Mutational analysis of a minibinder against a Hymenobacter DUF3858 protein

The target was a DUF3858 domain-containing protein from an unclassified Hymenobacter.

Target sequence: MDFGALTDEVNQVTLTLPAGYVVEEMPKPIVVELPDNGGRFLYSISPGENSLQIISRLNLRKAVYSAEEYAALRDFYSRLMAKQAEQIVLKKKS

Starting binder sequence: GVDEEDYVIVVRIRDKHIIKRKERQLKKAKKAGNKAKAEVLELYLELRKKQYKAAVKEAKKAGRKKKPIELTFIYYDDGDEETVTQTQLFPVKQ

Computed backbone of the complex, before any changes:
């Protein structure tokens, strides 16, 4: 039996750009990893023709985290949620 | 440069919905005696609720002009998948 992944959470958001707007600023992609292959967070944002696609994936791989590992897990979640809260700037063209 | 008609947005991943799902998972873990899973879920919920409360405070700023943006959310959590399309109002720079 494989006890590897305890959590596999994916949030995908497709934002339809309002007419006449372009993406001026967007968050950079990031990968954050827990020690000892304990988990991974992926954040990716990609512009399309008239859209912006955001993908966040949270994966936890351990059944048990020690008290010392909890500090790392807290920091990991904090970085994940801070990344998901970063701003996007859409600018009206011309 | 951010101009008067620019959007400065933070795209929400439907935090309230995610919190509700994780709370159900927490109850299930506690009933099953799975302390390790319950502790990880409690930490996630603590931080996600803090983030949600901060986002609500920001959204309550008075007098801001808001414009609609169409969003499609795809959410996956441990085999459960959900798709929702919504129009949400986002503030433009005052």
């Amino acid at each position: 039996m494989d006890f590897g992944a305890l959590t596999d959470e994916v949030n995908q958001v497709t934002l339809t750009l309002p007419a006449g707007y372009v993406v001026e600023e967007m968050p950079k992609p990031i990968v954050v990893e827990l020690p000892d292959n304990g988990g991974r967070f992926l954040y990716s944002i990609s512009p399309g023709e008239n859209s912006l696609q955001i993908i966040s994936r949270l994966n936890l791989r351990k059944a048990v985290y020690s008290a010392e590992e909890y500090a790392a897990l807290r920091d990991f979640y904090s970085r994940l949620m801070a990344k998901q809260a970063e701003q996007i700037v859409l600018k009206k063209k011309s | 440069g951010v101009d008067e008609e620019d959007y400065v947005i933070v795209v929400r991943i439907r935090d309230k919905h995610i919190i509700k799902r994780k709370e159900r998972q927490l109850k299930k873990a506690k009933k099953a005696g799975n302390k390790a899973k319950a502790e990880v879920l409690e930490l996630y919920l603590e931080l996600r609720k803090k983030q949600y409360k901060a986002a609500v405070k920001e959204a309550k700023k008075a007098g801001r002009k808001k414009k609609p943006i169409e969003l499609t959310f795809i959410y996956y959590d441990d085999g459960d998948e959900e798709t929702v399309t919504q129009t949400q109002l986002f503030p433009v720079k005052q």

All structures and effects on binding were computed, and none has been tested experimentally.

Trial 1 introduced Y44R into the binder's second helix, where the tyrosine hydrogen-bonded to target E9 and lay against L58, Y77 and M81. Predicted binding was essentially unchanged, so the starting design remained the incumbent, or best design so far. The arginine formed a salt bridge with target E9 and kept Y77 but lost L58 and M81, perhaps trading nonpolar contact for a charge pair of similar value.

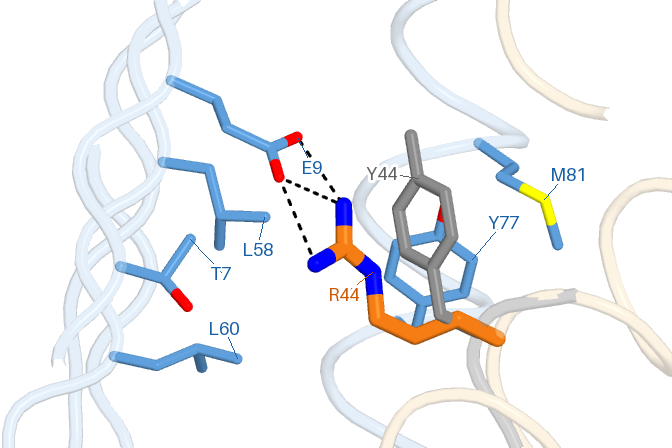
Y44R near target E9, L58, Y77 and M81, with the old side chain gray, the new one orange and target residues blue. The close-ups each come from a single predicted structure, whose polar contacts are dashed; the text counts only contacts that most of the models share.

Trial 2 combined E46W/Y76E. Binder E46 formed a salt bridge with target R74, while Y76, in the second strand, touched target D8 and V10 and paired with the V10 backbone. The combination was predicted to be highly detrimental. W46 found no stable partner, and E76 paired with target Q12 in a shifted pose. Either the lost salt bridge or the slipped strand could have been responsible.

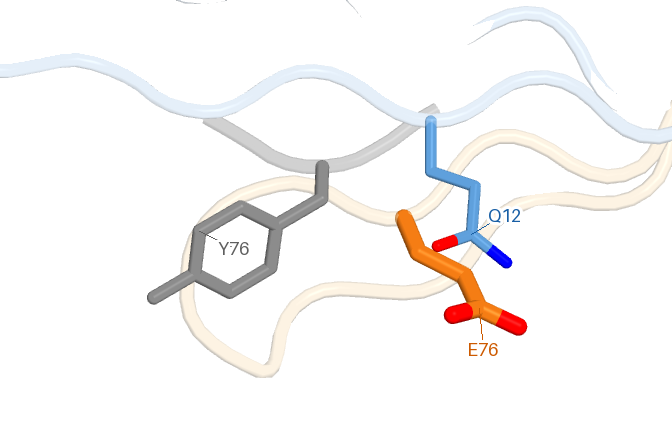
Y76E beside target Q12, with the old binder superimposed on the new pose.

Trial 3 tested Y7N in the first strand, where the tyrosine contacted target P18, Y21 and L90 and paired with the L90 backbone. Predicted affinity was higher, and the variant became the incumbent. The strand changed register: binder N7 paired with target K92, I9 with L90 and V11 with I88. This rearrangement may have mattered more than the asparagine side chain itself.

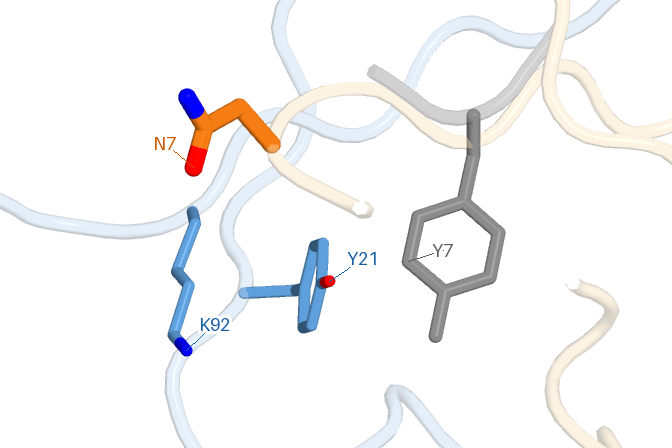
Y7N near target Y21 and K92, with the old binder superimposed on the new pose.

Trial 4 applied N7M/I74Y. Binder N7 paired with target K92, and I74 made backbone hydrogen bonds to target N11 and Q12. Incorporating both was predicted to boost affinity, and both were carried forward. M7 restored the pairing with target L90 and rested on Y21, while Y74 kept the Q12 pairing and covered V10 and Q12. Either added side-chain contact could have helped.

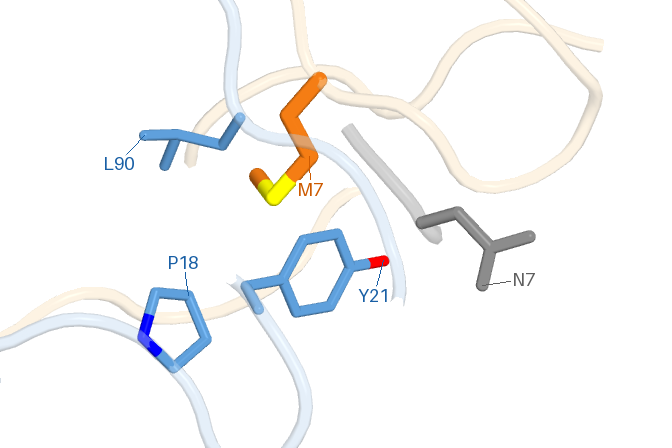
N7M near target P18, Y21 and L90, with the old binder superimposed on the new pose.

Trial 5 made R48S/T72A. Binder R48 lay against target M81 and hydrogen-bonded to Q84, and T72 paired with the target T14 backbone. The variant was expected to bind far more weakly than the incumbent. No reliable complex was obtained, so the cause remained open, although serine has less reach than arginine and alanine favors strands less than threonine.

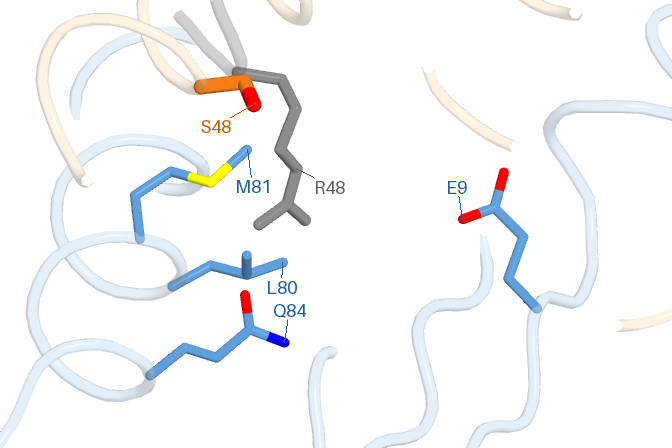
R48S with target E9, L80, M81 and Q84.

Trial 6 introduced K37R/V40R in the second helix. Both original residues touched target L6, and V40 also met Y65 and L73. These changes were predicted to leave binding about the same. R37 had no persistent contact, but R40 kept target Y65 and gained hydrogen bonds involving the A63 backbone and Y70, possibly offsetting the lost nonpolar contacts.

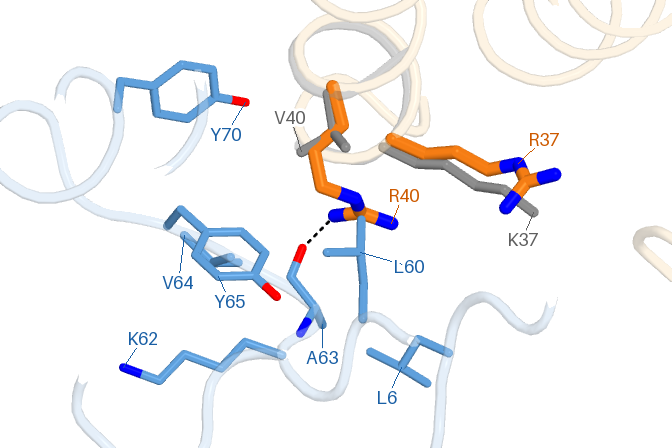
K37R/V40R near target L6, A63, Y65 and Y70.

Trial 7 paired the same valine substitution with a change in the first helix, D15R/V40R. Binder D15 had no regular target partner. The pair was predicted to be very harmful to binding. R15 only grazed target A85, R40 bonded to the A5 and A63 backbones, and the pose shifted, detaching binder I69 and E70 from target L15, T16 and P18. The earlier tolerance of V40R cast suspicion on D15R, although its contacts offered no explanation.

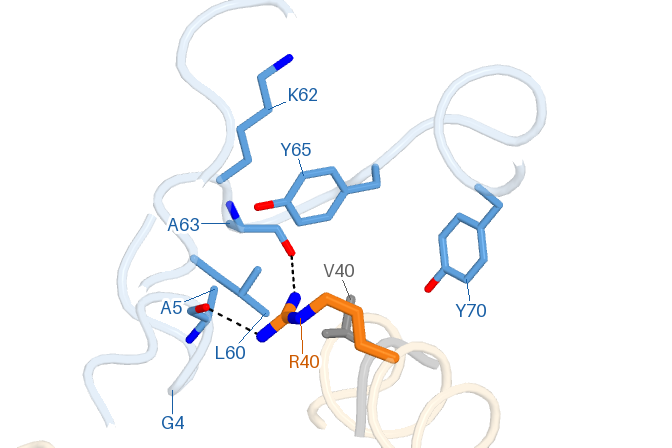
V40R near target A5, A63, Y65 and Y70.

Trial 8 tested V8Y, replacing a first-strand valine that contacted target Q87. Computed affinity was much lower than the incumbent's. The tyrosine lay on target V89 instead, and on the other strand binder I69 lost target L15 and E70 lost T16. The larger ring may have disturbed how the strands sat together on the target.

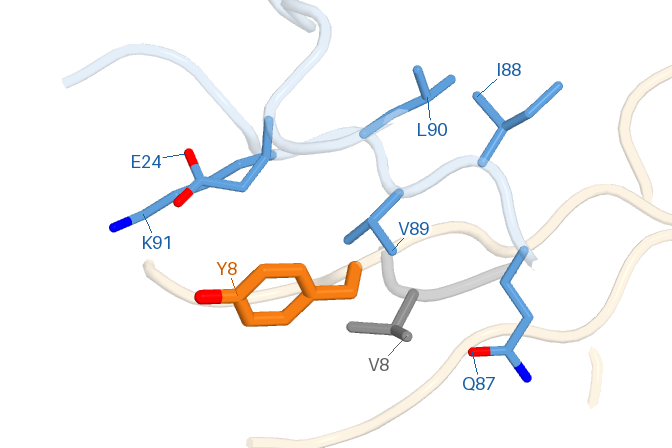
V8Y near target Q87, V89 and K91.

Trial 9 made Y76D alone, at the residue paired with the target V10 backbone. It was predicted to reduce affinity sharply. The aspartate held no lasting contact, the pose moved, and binder I69 and E70 came away from the target. Aspartate is a poor strand former and might also have been repelled by nearby target D8.

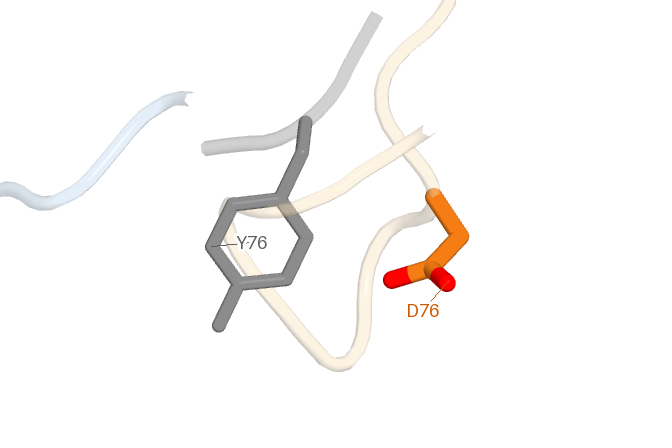
Y76D, with the old binder superimposed on the new pose and no target residue close enough to draw.

Trial 10 combined E70K/Y74F. Binder E70 bonded to target T16 through both backbone and side chain, and Y74 covered target V10 and Q12. Binding was expected to be on par with the incumbent, which was retained. K70 kept the backbone pairing and F74 reproduced the tyrosine's contacts, suggesting that neither the carboxylate nor the hydroxyl was essential.

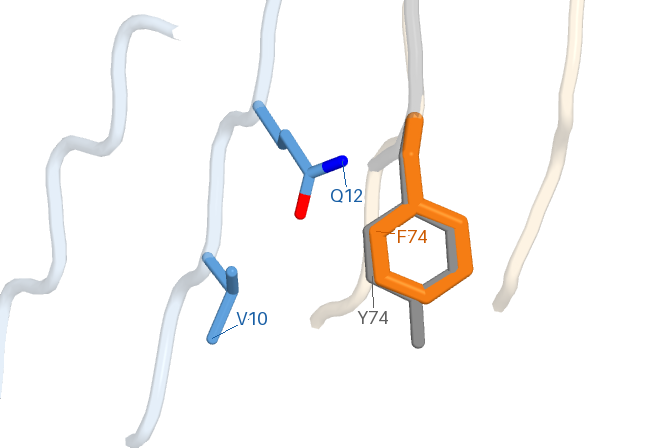
Y74F with target V10 and Q12.

Trial 11 applied V40R/Y76D, altering the helix contact with target L6, Y65 and L73 and the strand residue paired with V10. In the model, binding was severely compromised. R40 retained target Y65 and L73 and bonded to the A63 backbone, but D76 merely brushed D8 and the pose shifted. Y76D alone had been enough for a loss of this order.

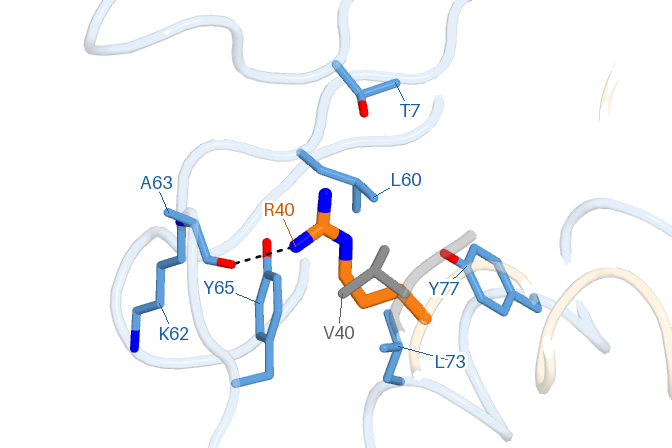
V40R near target A63, Y65 and L73.

Trial 12 made G1N/Y76D, adding a change at the binder's N-terminal glycine, which had no consistent contact, to the substitution opposite target V10. This was predicted to be strongly detrimental. Neither new residue engaged the target, and binder I69 and E70 again detached, pointing once more to the aspartate.

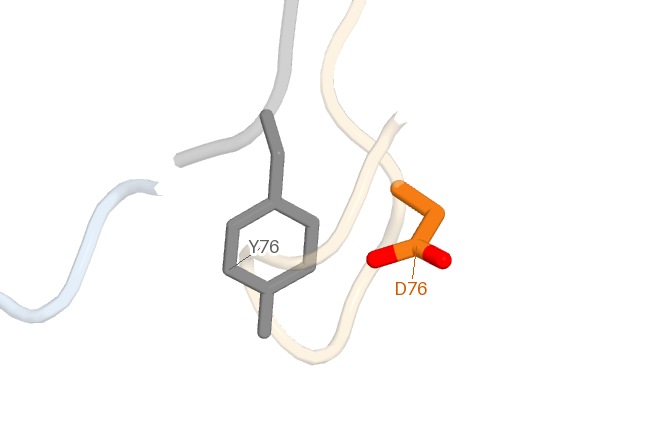
Y76D, with the old binder overlaid on the new pose and no target residue within drawing range.

Trial 13 tested E46D/Y75V. Binder E46 formed the salt bridge with target R74, and Y75 lay across target E9 and N11. Predicted affinity was far lower. D46 lost the bridge, and V75 touched only target N11. Both replacements may have been too short, but their effects were not separated.

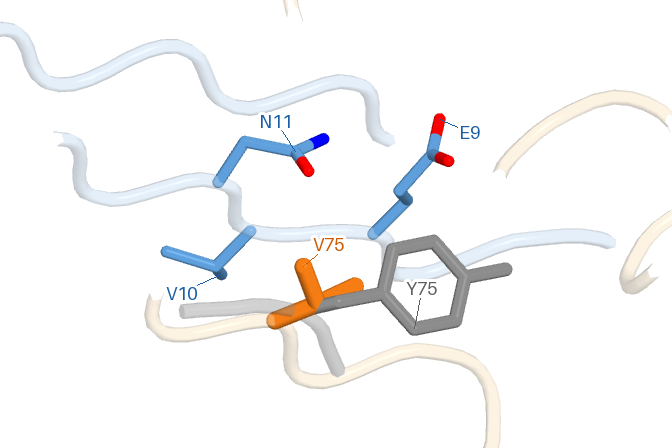
Y75V with target E9, V10 and N11.

Trial 14 introduced T72F where the second strand paired with target T14. The mutation was predicted to cut affinity substantially. F72 made no stable contact, and in the shifted pose binder I69 and E70 also lost their partners. The bulky ring perhaps fitted poorly in the paired strand.

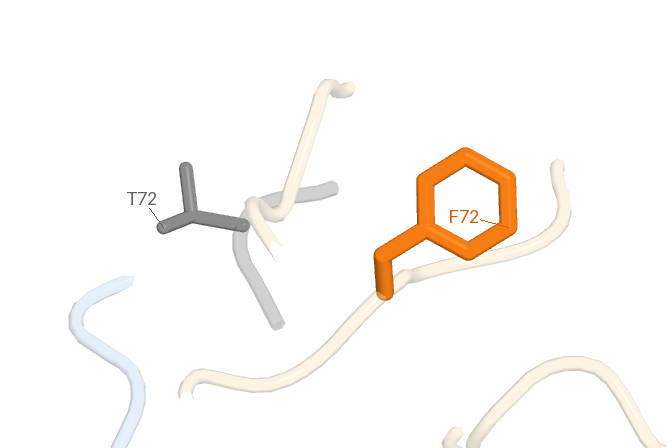
T72F, with the old binder superimposed on the new pose and no target residue near enough to show.

Trial 15 combined Y74F/Y76W, changing the tyrosines paired with target Q12 and V10, respectively. The variant was expected to bind much more weakly. Both pairings disappeared, and W76 only skimmed target N11. Since Y74F had been tolerated alongside E70K, the tryptophan was the likelier cause, implying that aromatic character alone did not suffice at position 76.

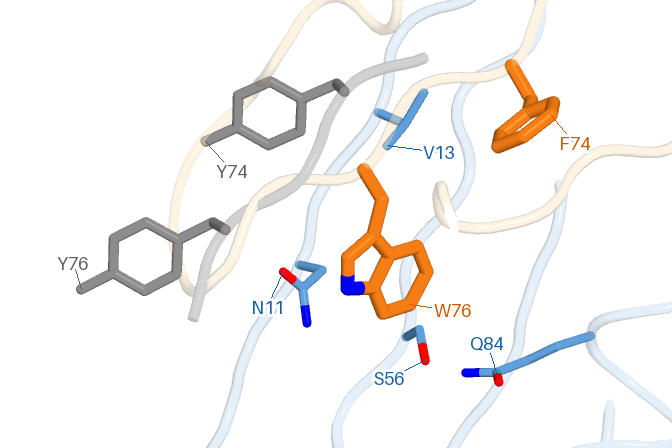
Y74F/Y76W near target N11, V13 and Q84, with the old binder superimposed on the new pose.

Trial 16 made I18L/Y75Q. Binder I18, in the first helix, lightly touched target E9 and N11, the residues that Y75 covered. Modeled binding was greatly impaired. L18 lost contact, Q75 scarcely reached target N11, and the pose shifted. As with E46D/Y75V, loss of the ring was a plausible but unisolated cause.

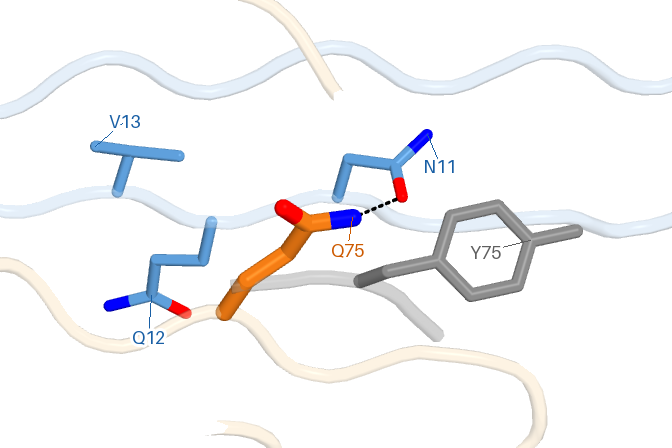
Y75Q near target N11, Q12 and V13, with the old binder superimposed on the new pose.

Trial 17 tested M7N, replacing the methionine that rested on target Y21 and paired with L90. The change was predicted to be detrimental. N7 again paired with target K92 in a shifted pose, and binder V11 lost target I88. Because Y74 was retained, this indicated that methionine had contributed to the gain from N7M/I74Y.

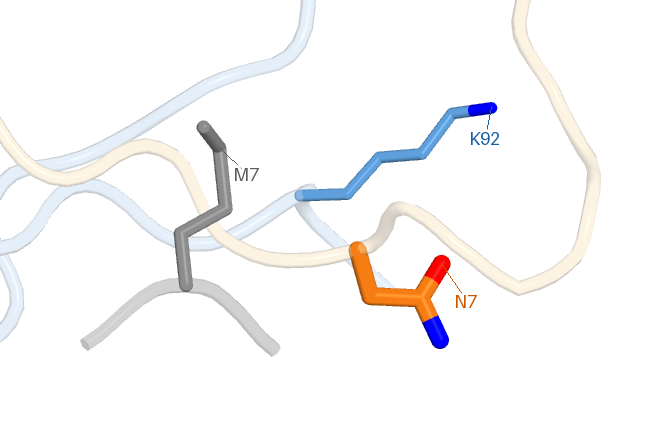
M7N beside target K92, with the old binder superimposed on the new pose.

Trial 18 placed M7L at the same site against target Y21. Computed affinity was lower than the incumbent's. Leucine preserved the Y21 contact and L90 pairing and added side-chain contact with target L90, so the contacts did not explain the decline. Methionine's unbranched, flexible chain may have fitted better.

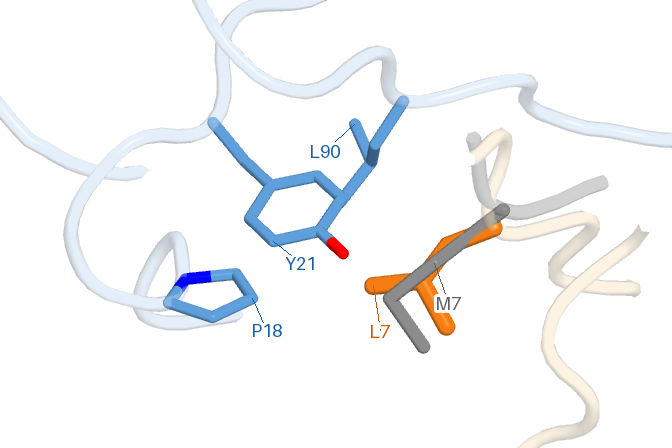
M7L with target P18, Y21 and L90.

Trial 19 introduced L71P, replacing a second-strand leucine that lay on target V13 and L15. It was predicted to reduce affinity greatly. P71 made no sustained contact, the pose moved, and binder I69 lost target L15 and P18. Proline probably distorted the strand while also removing a hydrophobic anchor.

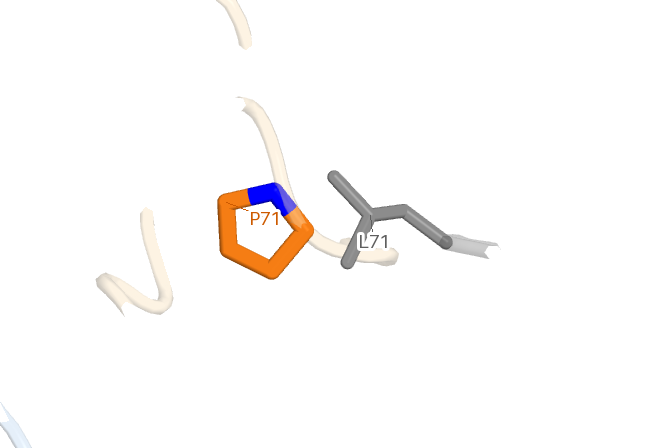
L71P, with the old binder superimposed on the new pose and no target residue close enough to draw.

The best design came from trial 4 and differed from the start by Y7M/I74Y. Its interface was modeled with confidence, and its predicted binding was far better than that of the starting binder.

Final binder sequence: GVDEEDMVIVVRIRDKHIIKRKERQLKKAKKAGNKAKAEVLELYLELRKKQYKAAVKEAKKAGRKKKPIELTFYYYDDGDEETVTQTQLFPVKQ

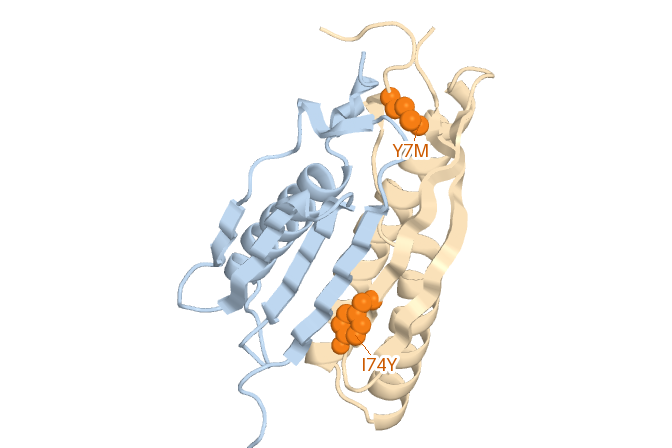
The final complex, with the target pale blue, the binder pale orange and the side chains that differ from the start as orange spheres.

Overall, the predictions favored a binder that paired one strand with target I88 and L90 and another with target V10 through T16, while laying a helix against the target's helical face. On the binder's first strand, methionine at 7 was preferred to asparagine or leucine, and valine at 8 to tyrosine. On the second, the favored residues were hydrophobic I69 and L71 against target V13, L15 and P18, threonine at 72, tyrosine or phenylalanine at 74, and tyrosine at 75 and 76.

On the helix, binder L43 and L47 supplied nonpolar contact around target Y77, while long, charged E46 and R48 reached target R74 and Q84, although those two were never changed alone. Binder positions 40, 44 and 70 could accept a positive charge without predicted gain. The predictions argued most strongly against aspartate at 76, proline at 71 and bulky rings at 8 or 72, each of which loosened the second strand's hold near target L15 and T16.